# Side-chain swaps in a minibinder for a Conchiformibius adhesin

The target is an adhesin from Conchiformibius.

Target sequence: MMKALKIFSAVALSAGLIASASAATSPINANKITKRANVSYTCQGGKHLTVSYGFNAAGVPVTATARVNGQNRVMRYDLNHSDNVSSFFKDARGYRLGASNIDSRNYRKASVMVTEPNNRIAFKSCMPR

Starting minibinder: DIYFNPNLSPEERREMVDVMEEKLPELLERGKLSPEQVENAREALEKARDDKGIFRMIMFRLYMRMQADD

Backbone model:
Amino acid sequence: MMKALKIFSAVALSAGLIASASAATSPINANKITKRANVSYTCQGGKHLTVSYGFNAAGVPVTATARVNGQNRVMRYDLNHSDNVSSFFKDARGYRLGASNIDSRNYRKASVMVTEPNNRIAFKSCMPR
Amino acid sequence: DIYFNPNLSPEERREMVDVMEEKLPELLERGKLSPEQVENAREALEKARDDKGIFRMIMFRLYMRMQADD
């Protein structure tokens, strides 16, 4: 009996091997935004927030952009803090948006919070309108 | 640029999930994931078997981590 079950080695996750196995479909560029959509929120204290989400071709939200403290903050998906239940975005200065898991199907339903680099909450308990 | 295939068939998706689950201990040992990230990835992969949206999200996260610094 050959060791055929070893066909999926450490290298099996390389784009080349997986692409060969999926000849009927093409990979997508994970960093390329192909769709944008805006959501308006009402937050604690009657504050209003609008977030523009940028999605790649797989429907993954790569960016969330919002005006905070008078400037547009382009926040990128935070790989270190996001998981299967929460989506986090951050910019280089430490502005952060946190939400329930967001994708191209459910982004209009997610509640969000925006936090400043000093951990002050700029927008709290933001519910989509 | 980082590329991955989000449009696998249901059977191909389940096979890819199995591959990734077996890979997680190696990624931990190589420092590509923390112990907490491994636990979260196992939970996401279990759900990804039957949810294309979850599958696309976890594949995005894993492929991006494999190509990026810790």
């Amino acid at each position: 009996m050959m060791k055929a079950l070893k066909i999926f080695s450490a290298v099996a996750l390389s784009a080349g091997l997986i692409a060969s196995a999926s000849a009927a479909t093409s990979p997508i560029n994970a960093n390329k935004i192909t769709k944008r959509a805006n959501v308006s929120y009402t937050c604690q204290g009657g504050k209003h927030l609008t977030v523009s989400y940028g999605f790649n071709a797989a429907g993954v939200p790569v960016t969330a952009t919002a005006r905070v403290n008078g400037q547009n903050r382009v926040m990128r998906y935070d790989l270190n803090h996001s998981d299967n239940v929460s989506s986090f975005f951050k910019d280089a200065r430490g502005y952060r948006l946190g939400a329930s898991n967001i994708d191209s199907r459910n982004y209009r339903k997610a509640s969000v919070m925006v936090t400043e680099p000093n951990n002050r909450i700029a927008f709290k308990s933001c519910m989509p309108r | 640029d980082i590329y991955f295939n989000p449009n696998l068939s249901p059977e191909e998706r389940r096979e890819m999930v199995d591959v990734m689950e077996e890979k997680l201990p190696e990624l931990l040992e190589r420092g590509k994931l923390s112990p907490e990230q491994v636990e979260n990835a196992r939970e996401a992969l279990e759900k990804a078997r039957d949810d294309k949206g979850i599958f696309r999200m976890i594949m995005f996260r894993l492929y991006m981590r494999m190509q990026a610094d810790d």

All structures here are computed, and every effect on binding is a prediction drawn from those modelled interfaces, not a measurement.

1. The first mutant combines I2V and M16R, and it ranks far worse than the starting design. In that design, I2 lies in the binder's N-terminal loop, resting against target A30 and sharing a backbone hydrogen bond with it. M16, in helix 1, touches target I18. Valine trims the first side chain by a carbon, while arginine puts a charge where the second met a hydrophobic partner. The mutant has no reliable placement on the target, and neither swap can be singled out as the cause.

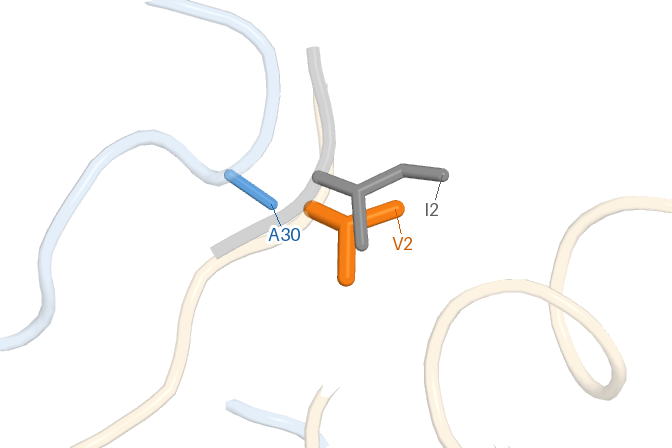
I2V beside target A30, with the mutant overlaid on the parent's pose, the old side chain in gray, the new one in orange and target residues in blue. These views use one predicted model apiece and draw its polar contacts as dashes; a bond that most other predictions lack is treated as absent in the text.

2. Pairing K23E with R61L is expected to reduce affinity sharply. The binder's K23, in helix 1, only grazes target V11. Its R61, in helix 3, lies against target Y77, L79 and D83 and hydrogen bonds to the D83 backbone. Leucine keeps some hydrophobic bulk but has neither arginine's reach nor its hydrogen-bonding tip. That is a plausible reason why the model cannot settle on a complex, though the charge reversal at position 23 may contribute.

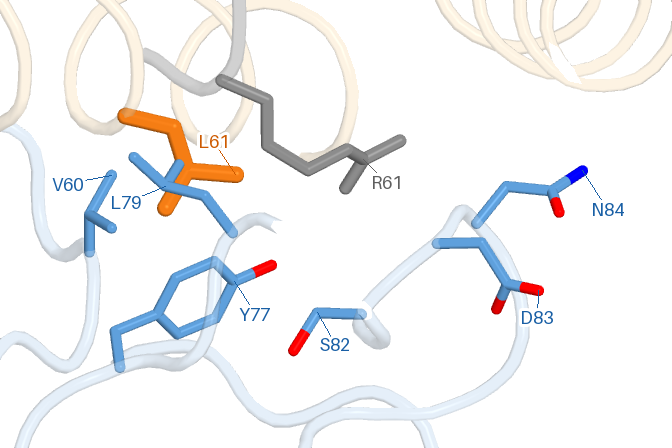
R61L overlaid on the parent's pose, near target Y77, L79, D83 and N84.

3. Y3H, on its own, ranks far below the parent sequence, which is still the starting design. The binder's Y3 spreads its ring along P27, I28 and N29 of a target loop. Histidine is smaller and more polar, so it may cover that stretch less well in this sequence. The prediction gives no dependable binding position in which to check that idea.

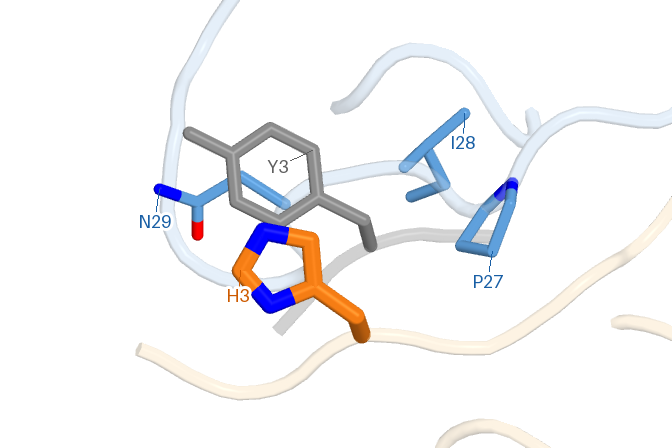
Y3H with the target loop residues P27, I28 and N29.

4. With F4W, the design ranks worse. The binder's F4 makes a backbone hydrogen bond with target I28 and nestles among I28, A30 and A58, a hydrophobic patch well suited to an aromatic ring. Tryptophan keeps all of this and also reaches target V60. The contacts alone do not explain the drop, although the larger ring may be an awkward fit. Touching more of the target does not necessarily improve a design.

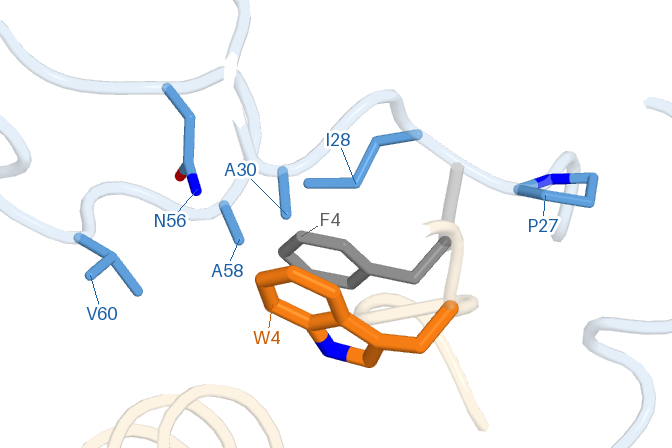
F4W among target I28, A30, A58 and V60.

5. Next come R61I and M66K, both in helix 3, and predicted affinity falls steeply. The binder's M66 has no consistent partner on the target, whereas R61 leans on target Y77, L79 and D83. Isoleucine cannot make arginine's hydrogen bond to the D83 backbone, and its β-branched side chain is less comfortable in a helix. No trustworthy complex emerges. As in mutant 2, suspicion falls on losing the arginine, but a second swap again clouds the comparison.

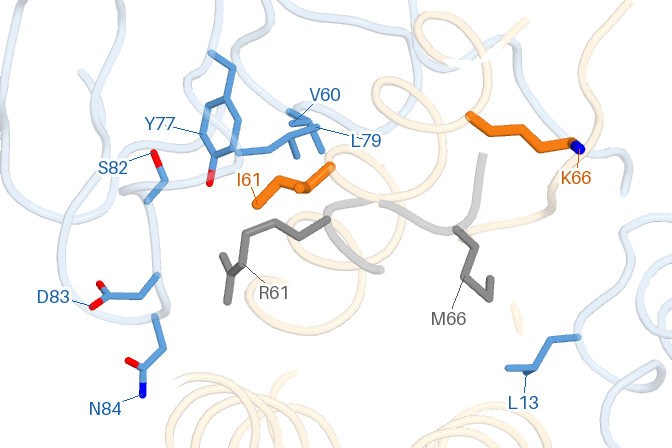
R61I and M66K overlaid on the parent's pose, with target L13, Y77, L79 and D83.

6. The M16L and E43R mutant ranks worse than the parent sequence. Leucine preserves the hydrophobic character of the binder residue that touches target I18, but changes its shape. E43, in binder helix 2, just brushes target N84, and arginine both lengthens it and reverses its charge. The mutant's position on the target is uncertain, so the loss cannot be traced to either site.

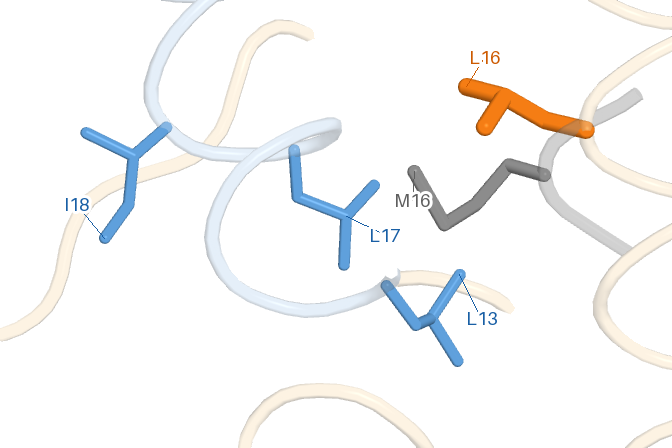
M16L with target L13, L17 and I18.

7. E15M is expected to reduce affinity. This helix 1 position holds no lasting contact with the target as either glutamate or methionine, yet the binder sits somewhat differently after the swap. Direct contacts offer no explanation. Replacing a charged side chain with a greasy one may affect the binder's own structure or how it settles onto the target.

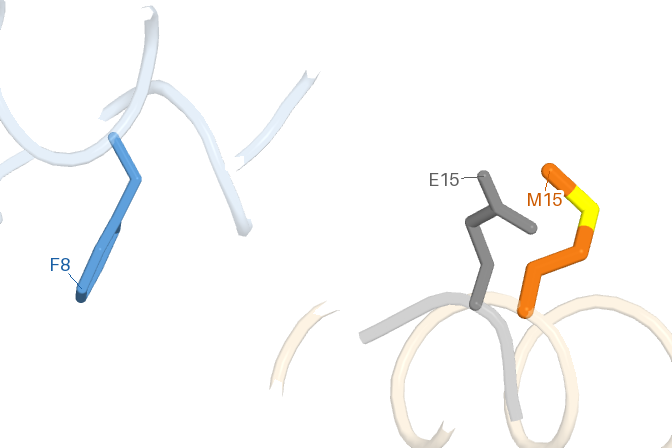
E15M shown with target F8.

8. Swapping M16I also lowers the ranking. The binder's flexible methionine, which meets target I18, gives way to a stiffer, β-branched residue, and the model can no longer dock the binder with confidence. Keeping position 16 hydrophobic is evidently not enough to preserve the starting arrangement, though the reason is unclear.

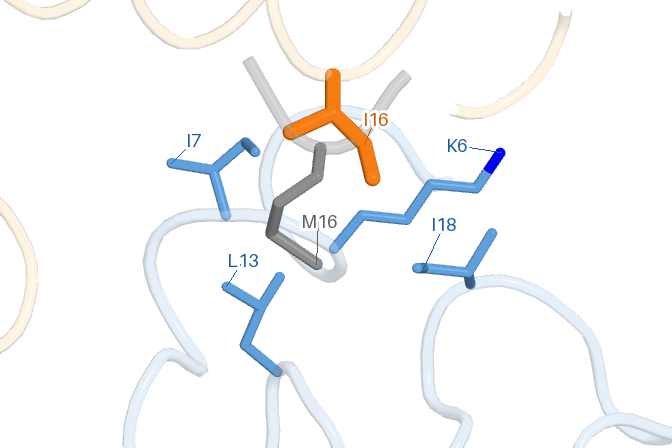
M16I with target K6, I7, L13 and I18.

9. Together, I2V and Y3H are expected to enhance affinity greatly, and this mutant becomes the parent sequence. The binder's V2 keeps both the backbone hydrogen bond and the close contact with target A30. Its H3 stays against target I28 and N29 but lets go of P27, and the binder moves a little on the target. These modest changes do not explain so large a gain. Y3H alone ranked far worse, so valine at position 2 makes the difference when histidine is next door, perhaps by letting the loop settle more comfortably. I2V is never tried alone, and its earlier pairing with M16R fared badly, so the gain is best assigned to the pair.

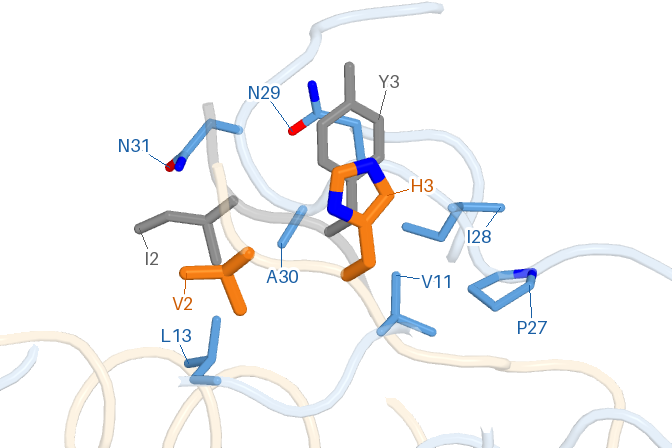
I2V and Y3H along target P27, I28, N29, A30 and N31.

10. Adding M16H ranks better still, and the swap joins V2 and H3 in the parent sequence. By this point the binder's M16 has no persistent contact with the target, and histidine makes none either. The changes appear elsewhere as the binder adjusts its position. The backbone of its N40 and the side chain of its R61 each gain a hydrogen bond to target N84, while its Q37 loses one to the backbone of target N80. The benefit is therefore probably indirect. The earlier swaps at position 16 were made in the starting design, where methionine touched the target, so they do not compare directly with this one.

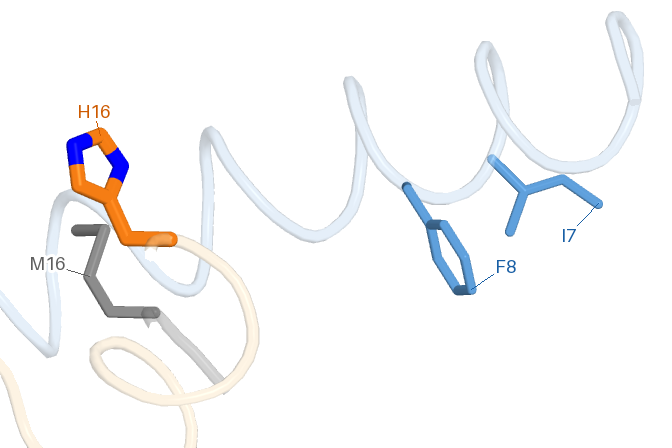
M16H shown with target I7 and F8.

11. R61K ranks far worse than the new parent sequence. The binder's R61 lies across target Y77, L79 and D83 and hydrogen bonds to N84. With lysine, the binder adopts a different orientation, in which K61 touches target V60 and L79 and bonds to the D83 backbone, leaving Y77 and N84 behind. Both side chains are positive, so charge alone seems insufficient. Arginine's longer reach and flat guanidinium group probably matter for spanning this surface.

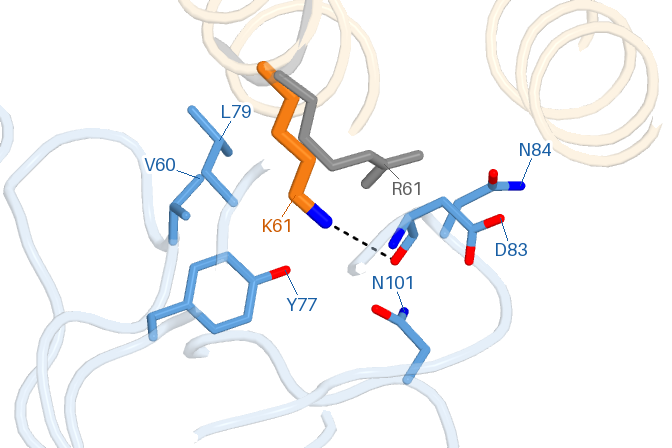
R61K with the parent binder overlaid on the new pose, near target V60, Y77, L79, D83 and N84.

12. A large drop in affinity is predicted for F4W combined with F60I. In the parent sequence, both phenylalanines touch target A30, with F4 also meeting I28 and A58, and F60, from helix 3, meeting target V60 and Y77. In the mutant, I60 moves over to target I28 and A58, while W4 keeps only its side-chain contact with I28. The binder's N-terminal loop slips along the target: the backbone of W4 now pairs with S26 instead of I28, and that of V2 with I28 instead of A30. Binder D1 loses its hydrogen bond to target N29, although binder Q37 gains a hold on the N80 backbone and D83. The two phenylalanines may help keep the loop in register, but their separate roles are not resolved here.

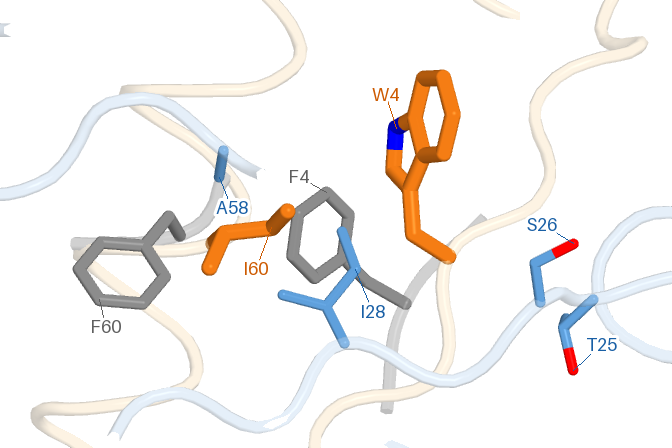
F4W and F60I with the parent binder overlaid on the new pose, near target T25, S26, I28 and A58.

13. The mutant carrying V2Y and M64F ranks far worse. The binder's V2 normally pairs with target A30, and its M64, in helix 3, fits against target N31 and L79. Both become bulky aromatics, and the binder takes up another orientation in which neither keeps regular contact with the target. The rings may be too large or rigid for these spots, though either swap could be responsible.

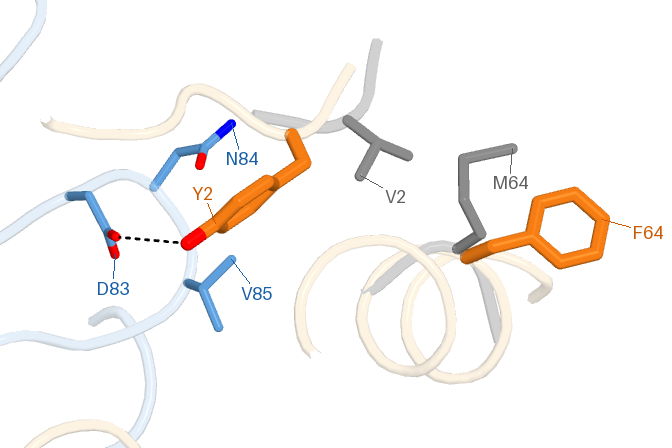
V2Y and M64F with the parent binder overlaid on the new pose, and target D83, N84 and V85.

14. N5Q is expected to reduce affinity by a wide margin. The binder's N5, in the N-terminal loop, hydrogen bonds to the backbone of target T25. Glutamine offers the same amide one carbon farther out, yet the model finds no convincing complex. Since the chemistry is unchanged, length is the likely issue, either for reaching T25 or for holding the shape of the binder's loop.

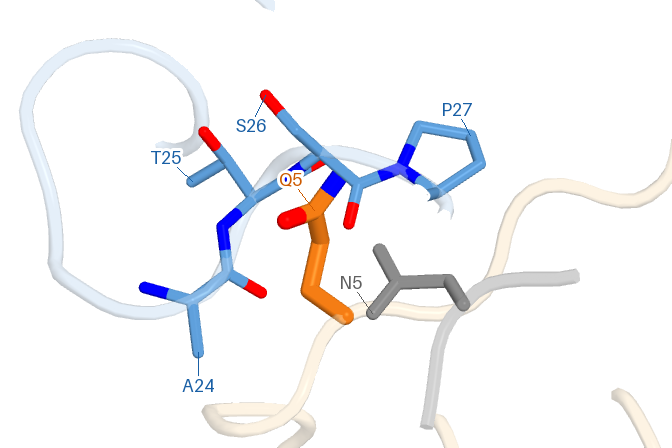
N5Q overlaid on the parent's pose, beside target A24, T25, S26 and P27.

15. Swapping E43Y and A44S in helix 2 leaves the design ranked far below the parent sequence. Both binder residues only skim target N84. Tyrosine adds a large ring, while serine is more polar than alanine and less favorable in a helix. The mutant cannot be placed reliably, which such light contacts do not explain. Crowding or a disturbed helix could unsettle the nearby bonds to N84.

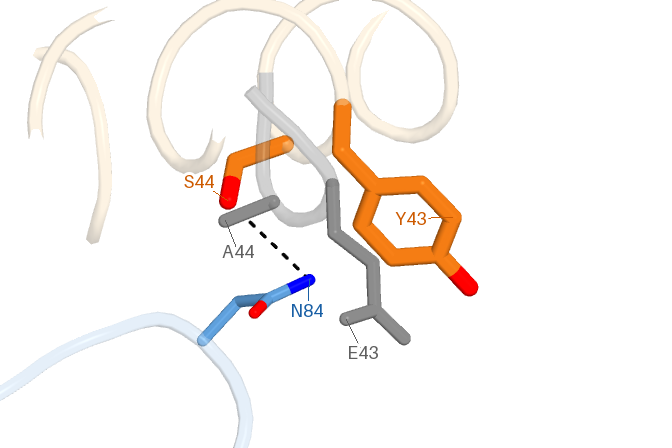
E43Y and A44S beside target N84.

16. For D1P, the expected loss of affinity is large. The binder's first residue rests against target N29 and hydrogen bonds to it. Proline has no side-chain group for hydrogen bonding, removes the negative charge and constrains the backbone just before V2. The complex becomes uncertain, suggesting that even the tip of the chain helps secure this loop.

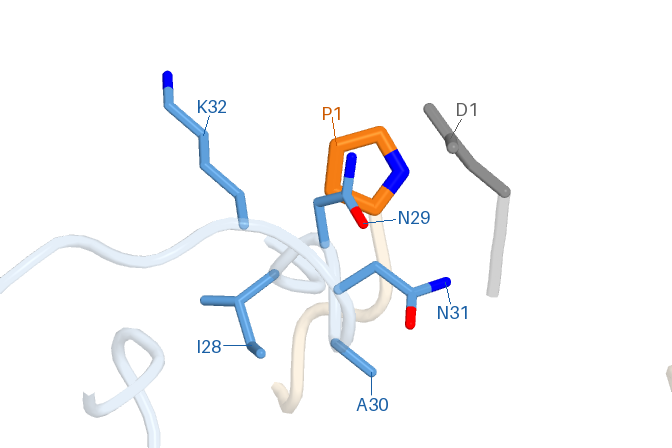
D1P overlaid on the parent's pose, near target I28, N29, A30, N31 and K32.

17. R61A ranks far worse. Alanine strips away most of the binder side chain that covers target Y77, L79 and D83, along with its hydrogen bond to N84, and no credible docking remains. Alanine suits helices well, so the lost interactions are a likelier cause than a weakened helix. That reading also fits the results with leucine, isoleucine and lysine, none of which can reproduce arginine's combination of length and a broad polar tip.

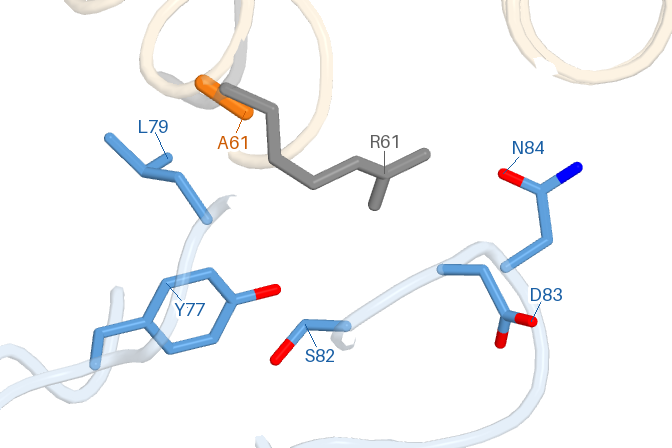
R61A overlaid on the parent's pose, near target Y77, L79, S82, D83 and N84.

The best design overall is mutant 10, which carries I2V, Y3H and M16H. It ranks far better than the starting design, and its interface is predicted with confidence.

Final minibinder: DVHFNPNLSPEERREHVDVMEEKLPELLERGKLSPEQVENAREALEKARDDKGIFRMIMFRLYMRMQADD

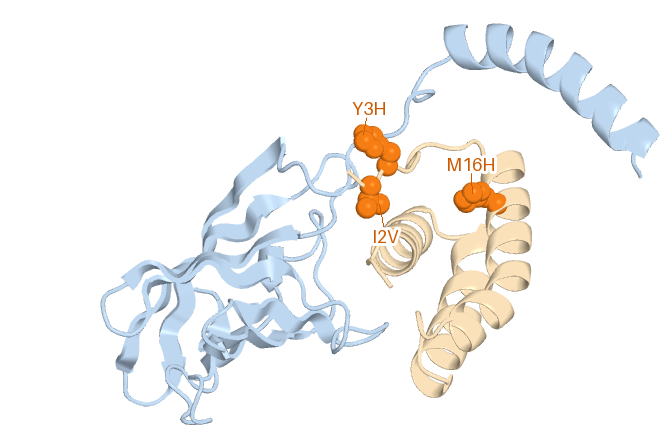
The whole final complex, with the target in pale blue, the binder in pale orange and the side chains that differ from the start as orange spheres.

The predictions favor a binder that lays its N-terminal loop along target T25 to A30, with backbone hydrogen bonds from binder position 2 to A30 and from position 4 to I28. That loop does best with aspartate at 1 to engage target N29, valine and histidine together at 2 and 3, phenylalanine at 4 for the I28, A30 and A58 patch, and a short asparagine at 5 to meet the T25 backbone. Proline at 1, tryptophan at 4, glutamine at 5 and histidine at 3 beside the original isoleucine are all disfavored.

Helix 3 carries most of the remaining interface. The binder's M57, F60 and M64 supply hydrophobic side chains to the surface around target V60, Y77 and L79, flanked by R56 and R65, which hydrogen bond to target A58 and N80. Support for keeping these comes mainly from their modelled contacts, since F60 and M64 were changed only in double mutants and the others not at all. The clearest preference is for arginine at binder position 61, lying across target Y77, L79 and D83 and reaching N84; every mutant that replaces it ranks far worse.

Around the edges, the predictions favor histidine at binder position 16 once V2 and H3 are in place, and leaving E15, E43 and A44 as they are. Added bulk at the interface is best avoided, and even seemingly conservative swaps call for caution, because this target appears sensitive to the exact length and shape of the side chains it meets.